# Mutations in a minibinder against an ArsR family regulator

The target was an ArsR family transcriptional regulator from Coriobacteriia.

Target sequence: MAETHMTNGCGCKIANDDTLRAHLANDDVVYSATQIFDALSDSTRFQILGVLVLGEKSVSDLQEVCHVSQSAISHQLRLLRDRGLVNARRDGQRMIYSLADEHVEQLLRVGLSHAAEDARPE

Starting binder sequence: QLSIESEEVQEYLWVVFELFLGKKDKSEEAFVEMVLRMAREIGYNALSEEELELAARQFFRENANQ

Modelled complex:
């Protein structure tokens, strides 16, 4: 969408522009946003998050679907947990992971949708 | 003691335990070896190896054999 430099004449704000300016001025928000994108920059972490969009999974399920070593899945889940991008709960002898934030889902979907458009130009 | 019972350490032990149950050797020593080996591979240093070994043994005795 094209950015506008003016508000509407009805006292309405250009909500996205004003909100963006406020967020950019907040160092904590900017830092948190960079941590989200850093987490998404690894193909294994991206795949884990993508699978979790489809539903919660145990560690064993994630390892199988992602085709990674036991150490790799453990490491990546700890990083995602530390970044607050996934939640974990115990179900019997299984650890069940789920997305912590639906905004992460939207970022994944937008990124994949955009990449698919680039991959299919005719 | 606090570090052994922390949610972070318990989550790690539960992750390893779930993966461990897929293995043939289900002894306490096999579990402890797996906990320590995976911790070295990923650089997990929330506990020393001695502390982590104790946590793994306590975890196993509480959760694997009743």
């Amino acid at each position: 969408m094209a950015e506008t430099h003016m508000t509407n004449g009805c006292g309405c704000k250009i909500a996205n522009d004003d909100t963006l300016r406020a967020h950019l001025a907040n160092d904590d928000v900017v830092y948190s946003a960079t941590q989200i994108f850093d987490a998404l920059s690894d193909s294994t972490r991206f795949q884990i998050l993508g699978v979790l969009v489809l539903g919660e999974k145990s560690v064993s399920d994630l390892q199988e679907v992602c085709h990674v070593s036991q150490s790799a899945i453990s490491h990546q889940l700890r990083l995602l947990r530390d970044r607050g991008l996934v939640n974990a709960r115990r179900d019997g002898q299984r650890m069940i992971y789920s997305l912590a934030d639906e905004h992460v889902e939207q970022l994944l979907r937008v990124g994949l949708s955009h990449a698919a458009e680039d991959a299919r130009p005719e | 003691q606090l570090s052994i019972e922390s949610e972070e350490v318990q989550e790690y032990l539960w992750v390893v335990f779930e993966l461990f149950l897929g293995k043939k050797d289900k002894s306490e020593e096999a579990f402890v070896e797996m906990v320590l080996r995976m911790a070295r591979e990923i650089g997990y240093n929330a506990l020393s190896e001695e502390e982590l070994e104790l946590a793994a043994r306590q975890f196993f005795r509480e959760n694997a054999n009743q």

All structures and changes in binding were computed from predicted interfaces, not measured.

## W to Y at position 14

The first variant changed the binder's W14, a first-helix residue lying against target R90, Q93 and M95. It was predicted to bind more weakly, so the starting design remained the parent sequence. The variant could not be placed reliably, but the smaller tyrosine ring may have covered this patch less fully.

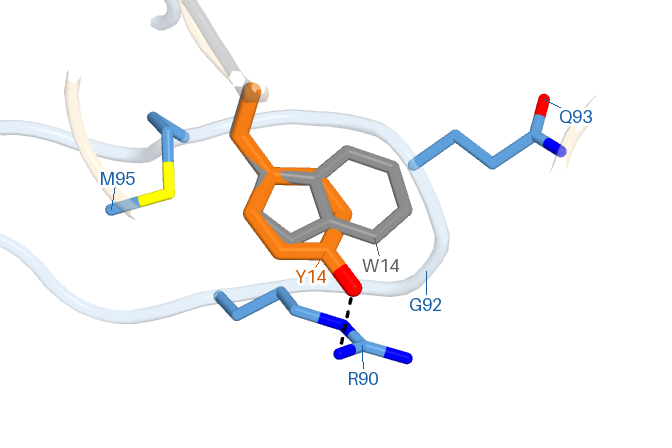
W to Y at position 14, with the old side chain gray, the new one orange, and target R90, G92, Q93 and M95 blue. Each close-up shows one of several predicted models, with close polar atoms joined by dashes; the text counts only contacts that most of the models share.

## E to D at position 18 and Y to F at position 44

In the binder's first helix, E18 hydrogen-bonded to target S58 and S60 and to the backbone of V59, S60 and M95. The binder's loop residue Y44 rested against target R78. Predicted to bind more tightly, this variant became the parent sequence.

D18 gave up the hydrogen bonds to target S58 and V59, kept those to S60 and M95, and gained a salt bridge and a backbone hydrogen bond with R94. F44 still met target R78. Binder L19 now reached target S60 and Q63, and binder L21 reached target R94. The shorter acid may have let the helix settle closer, although neither mutation was tested alone.

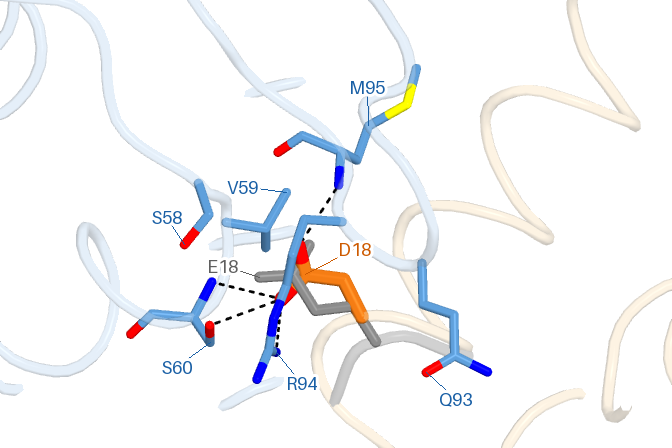
E to D at position 18, beside target S58, V59, S60, R94 and M95.

## W to K at position 14

Lysine replaced the binder tryptophan that covered target R90, Q93 and M95. The variant was predicted to bind far more weakly than the parent sequence and was dropped. No dependable binding geometry emerged. Losing the broad ring probably hurt, and a positive charge near target R90 may have added to the cost.

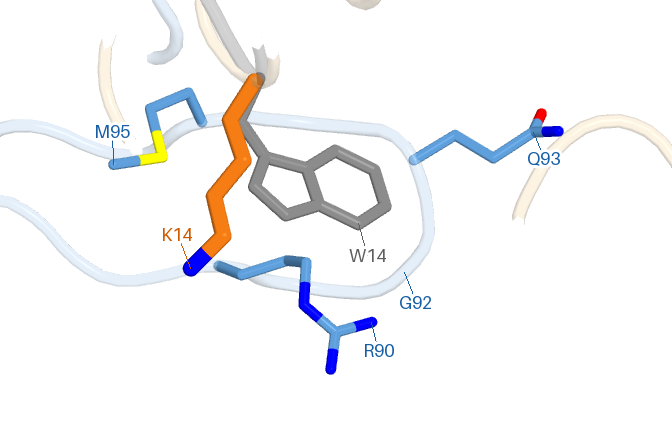
W to K at position 14, overlaid on the parent's pose, with target R90, Q93 and M95.

## M to H at position 38 and I to L at position 42

Both mutations lay in the binder's second helix, where M38 touched target Q70 and I42 touched target S71 and H75. Together they gave a variant predicted to bind much more weakly, and neither was kept. Its placement was uncertain, leaving open whether the polar ring, the altered branching or both were responsible.

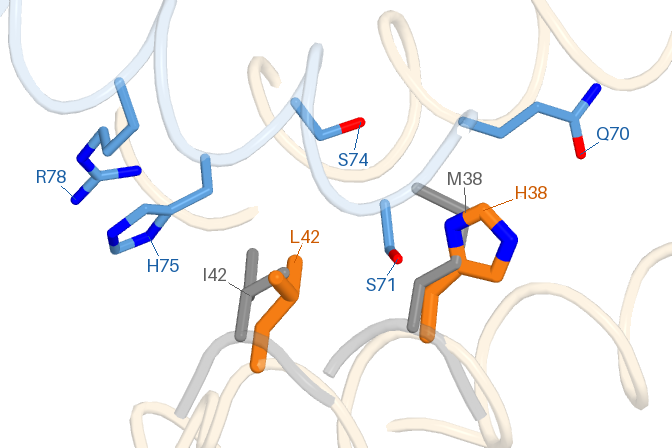
M to H at position 38 and I to L at position 42, near target Q70, S71 and H75.

## W to R at position 14 and Q to L at position 66

Binder W14 contacted target R90, Q93 and M95, and the binder's terminal Q66 also touched target Q93. The prediction was that this variant would bind far more weakly, so the parent sequence stood. Its contacts could not be assigned. The earlier lysine result suggested that losing tryptophan could suffice, though a contribution from position 66 was not excluded.

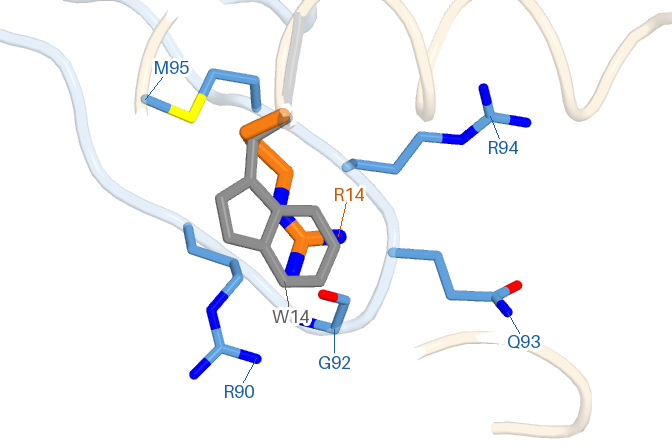
W to R at position 14, superimposed on the parent's pose, with target R90, Q93, R94 and M95.

## Y to H at position 12 and I to E at position 42

Y12, in the binder's first helix, only grazed target S74, while binder I42 sat against target S71 and H75. The variant was predicted to bind more tightly, and both mutations entered the parent sequence.

H12 remained marginal, brushing target S74 and R78. E42 lay against target S74 and H75, hydrogen-bonded to S74 and formed a salt bridge with R78. Elsewhere, binder R37 gained a hydrogen bond to target Q70, while binder E7 lost a salt bridge to target R81 and binder E11 lost contact with target M95. An acid plausibly suited this polar, basic patch better than isoleucine, but its effect was not separated from that of H12.

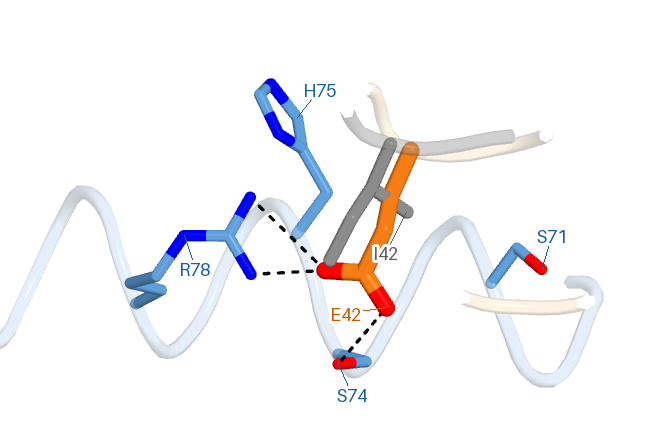
I to E at position 42, among target S71, S74, H75 and R78.

## D to T at position 18 and L to M at position 21

Binder D18 linked target S60, R94 and M95 through polar contacts, and binder L21, a helical turn away, leaned on target Q93 and R94. With both replaced, the design was predicted to bind much more weakly and was set aside.

T18 made backbone-mediated hydrogen bonds with target S60 and M95 but had no salt bridge, and M21 touched only target Q93. New contacts from binder E11 to target M95 and binder N63 to target Q93 apparently did not offset the reduced engagement of target R94, to which both mutations contributed.

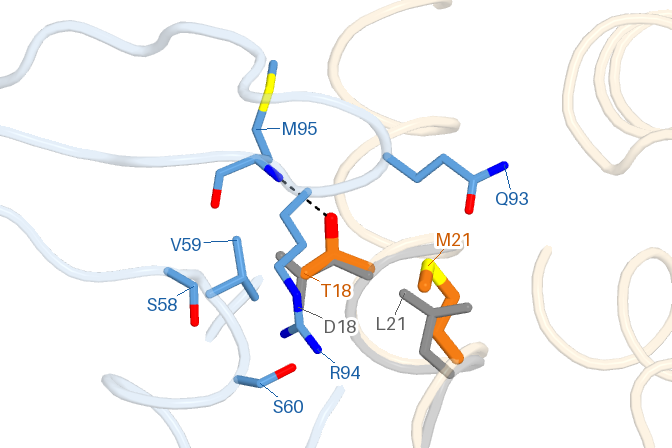
D to T at position 18 and L to M at position 21, with target S60, Q93, R94 and M95.

## L to R at position 21 and M to W at position 38

In the parent sequence, L21 met target Q93 and R94, and M38 met target Q70. This variant was predicted to bind far more weakly and was not retained. Without a trustworthy structure, repulsion between the new arginine and target R94 and crowding by the tryptophan both remained possible causes.

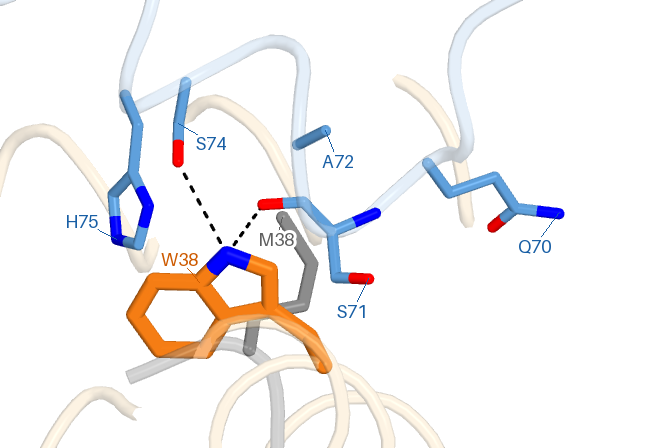
M to W at position 38, near target Q70, S71, S74 and H75.

## V to F at position 15 and D to W at position 18

Aromatic residues replaced two in the binder's first helix: V15, which touched target V59 and S74, and D18, the salt-bridge partner of target R94. Predicted to bind much more weakly, the variant was discarded. It had no convincing bound arrangement. Either ring may have been too bulky, and tryptophan could not reproduce the carboxylate's interactions.

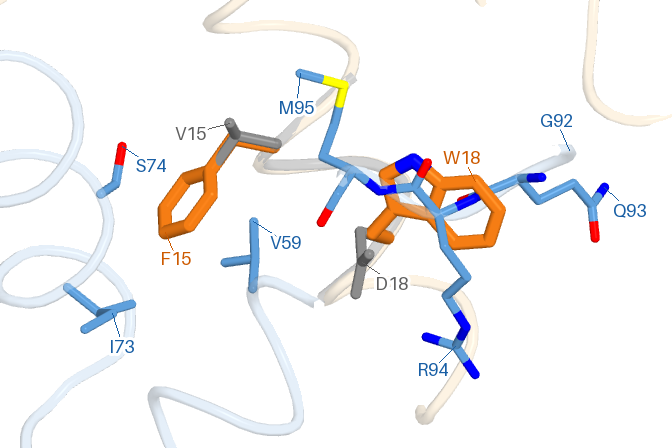
V to F at position 15 and D to W at position 18, overlaid on the parent's pose, with target V59, S74, R94 and M95.

## M to F at position 38

Only binder M38, which lay against target Q70, was changed here. The variant was predicted to bind far more weakly, so methionine stayed. F38 touched target S71 and S74 as well as Q70, but the hydrogen bond from binder R37 to target Q70 disappeared. Wider contact thus brought no net benefit, perhaps because the rigid ring disturbed a polar surface to which flexible methionine could adapt.

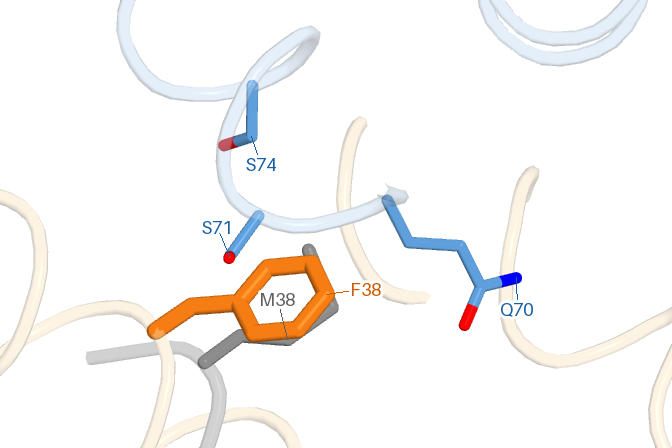
M to F at position 38, beside target Q70, S71 and S74.

## D to N at position 18

A neutral amide of similar size replaced binder D18, which hydrogen-bonded to target S60 and M95 and paired with R94. The resulting design was predicted to bind much more weakly and was rejected.

N18 hydrogen-bonded to the backbone of target Q93 and M95 and still touched R94, but the salt bridge and the bonds to S60 were gone. Binder L19 lost contact with target S60 and Q63, and binder R37 lost its bond to target Q70. Because the side chain's shape hardly changed, the result pointed to a need for the carboxylate itself.

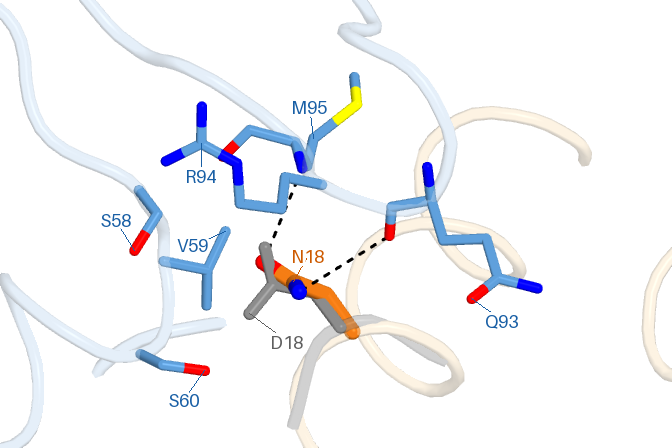
D to N at position 18, with target S60, Q93, R94 and M95.

## E to A at position 11 and L to V at position 19

On the binder's first helix, E11 formed a salt bridge with target R81 and a hydrogen bond with target Y97, while L19 nestled among target V59, S60, Q63 and Q70. Shortening both gave a variant predicted to bind far more weakly, leaving the parent sequence unchanged. No reliable complex was obtained. Alanine could not supply the polar contacts and valine may have lacked reach, but their effects could not be separated.

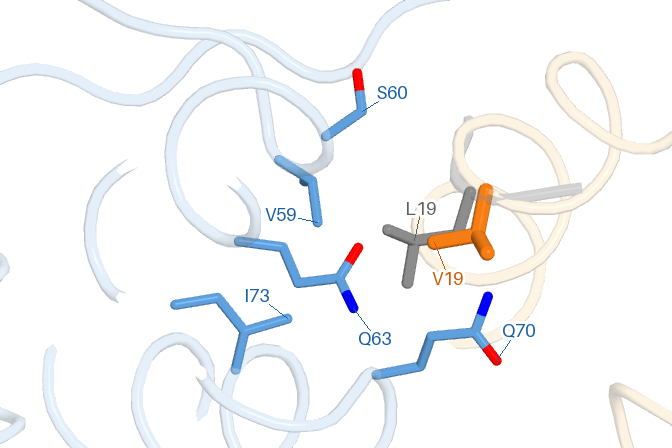
L to V at position 19, laid over the parent's pose, with target V59, S60, Q63, Q70 and I73.

## D to Y at position 18 and E to Y at position 42

Tyrosines replaced binder D18 and E42, which paired with target R94 and R78, respectively. The variant was predicted to bind much more weakly and went no further. Its geometry was unresolved, but removing the acidic partners of both arginines was a likely cause.

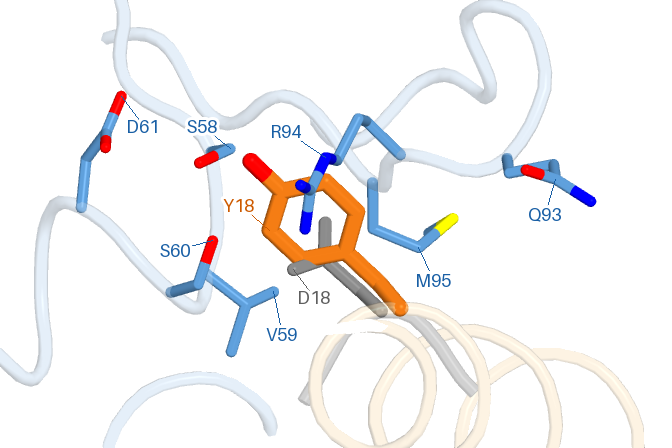
D to Y at position 18, overlaid on the parent's pose, with target S60, D61, R94 and M95.

## W to E at position 14

This mutation put an acid where binder W14 had covered target R90, Q93 and M95. The design was predicted to bind far more weakly, and tryptophan was retained. No contacts could be established with confidence. Since both charge signs had now fared poorly, the patch seemed to need a broad aromatic face more than a partner for target R90.

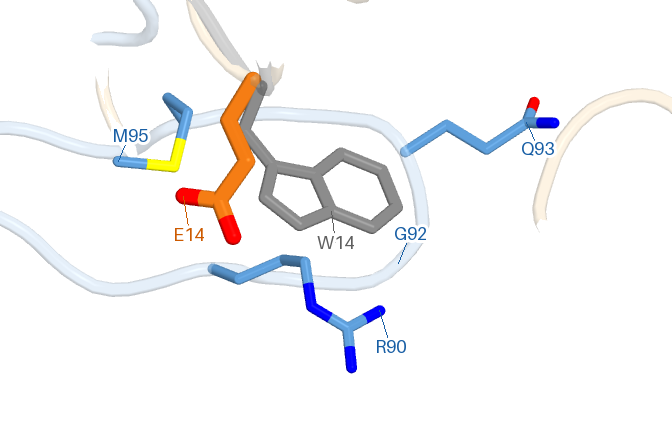
W to E at position 14, superimposed on the parent's pose, with target R90, Q93 and M95.

## L to T at position 19

Binder L19, in contact with target V59, S60, Q63 and Q70, was changed on its own. With threonine there, the binder was predicted to bind much more weakly, and the mutation was dropped. Although the modelled placement was unreliable, a shorter, more polar side chain probably could not fill the space that leucine had occupied.

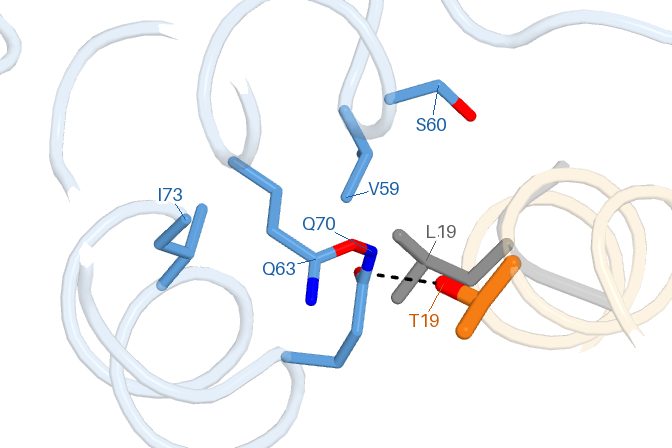
L to T at position 19, among target V59, S60, Q63, Q70 and I73.

## D to Y at position 18 and E to W at position 42

Binder D18 engaged target S60, R94 and M95, and binder E42 engaged target S74, H75 and R78. This aromatic pair was predicted to make the design bind far more weakly and was not adopted. The variant lacked a credible pose. As with the paired tyrosines, lost charge and added bulk could both have contributed.

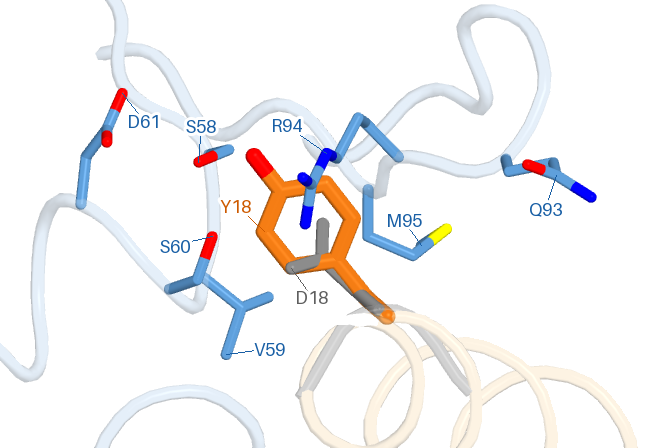
D to Y at position 18, laid over the parent's pose, near target S58, S60, Q93 and R94.

## K to Q at position 23

K23, in a binder loop, made only glancing contact with target Q70. The variant was predicted to bind more tightly and became the parent sequence. Q23 likewise only skimmed target Q70, so its contacts did not explain the gain.

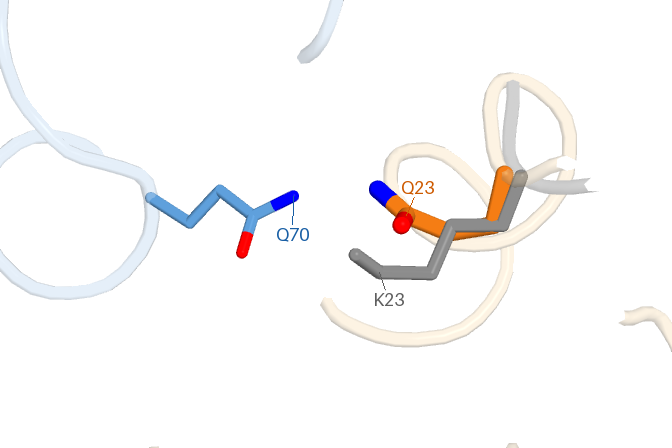
K to Q at position 23, beside target Q70.

## The accumulated mutations

The best design combined Y to H at position 12, E to D at position 18, K to Q at position 23, I to E at position 42 and Y to F at position 44. It was predicted to bind far more tightly than the starting design, with a confidently modelled interface.

Final binder sequence: QLSIESEEVQEHLWVVFDLFLGQKDKSEEAFVEMVLRMAREEGFNALSEEELELAARQFFRENANQ

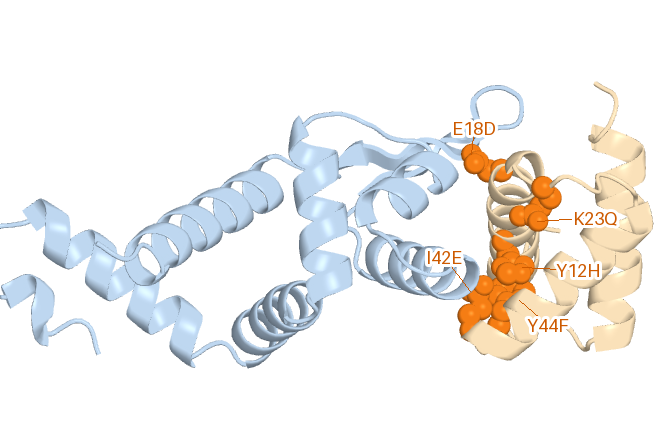
The final complex, with the target pale blue, the binder pale orange and the side chains that differ from the start as orange spheres.

## What the predictions favored

On the binder's first helix, the predictions favored tryptophan at position 14 against target R90, Q93 and M95, aspartate at 18 joining target S60, R94 and M95, and leucine at 19 among target V59, S60, Q63, Q70 and I73. On the second helix, they favored flexible methionine at 38 beside target Q70 and glutamate at 42 facing target S74 and R78, although position 42 was only ever changed alongside another.

Other contacts supported these, without being tested singly. Binder E11 engaged target R81 and Y97, while binder R37 and E41 hydrogen-bonded to target Q70 and S71, respectively. The binder's V15, F17, L21 and F44 supplied nonpolar packing.

The predictions argued against smaller or charged residues at binder position 14, neutral residues at 18, short β-branched residues at 19 and aromatic rings at 38. Overall, they favored acids facing target R78, R81 and R94, surrounded by hydrophobic side chains sized to the surface they covered.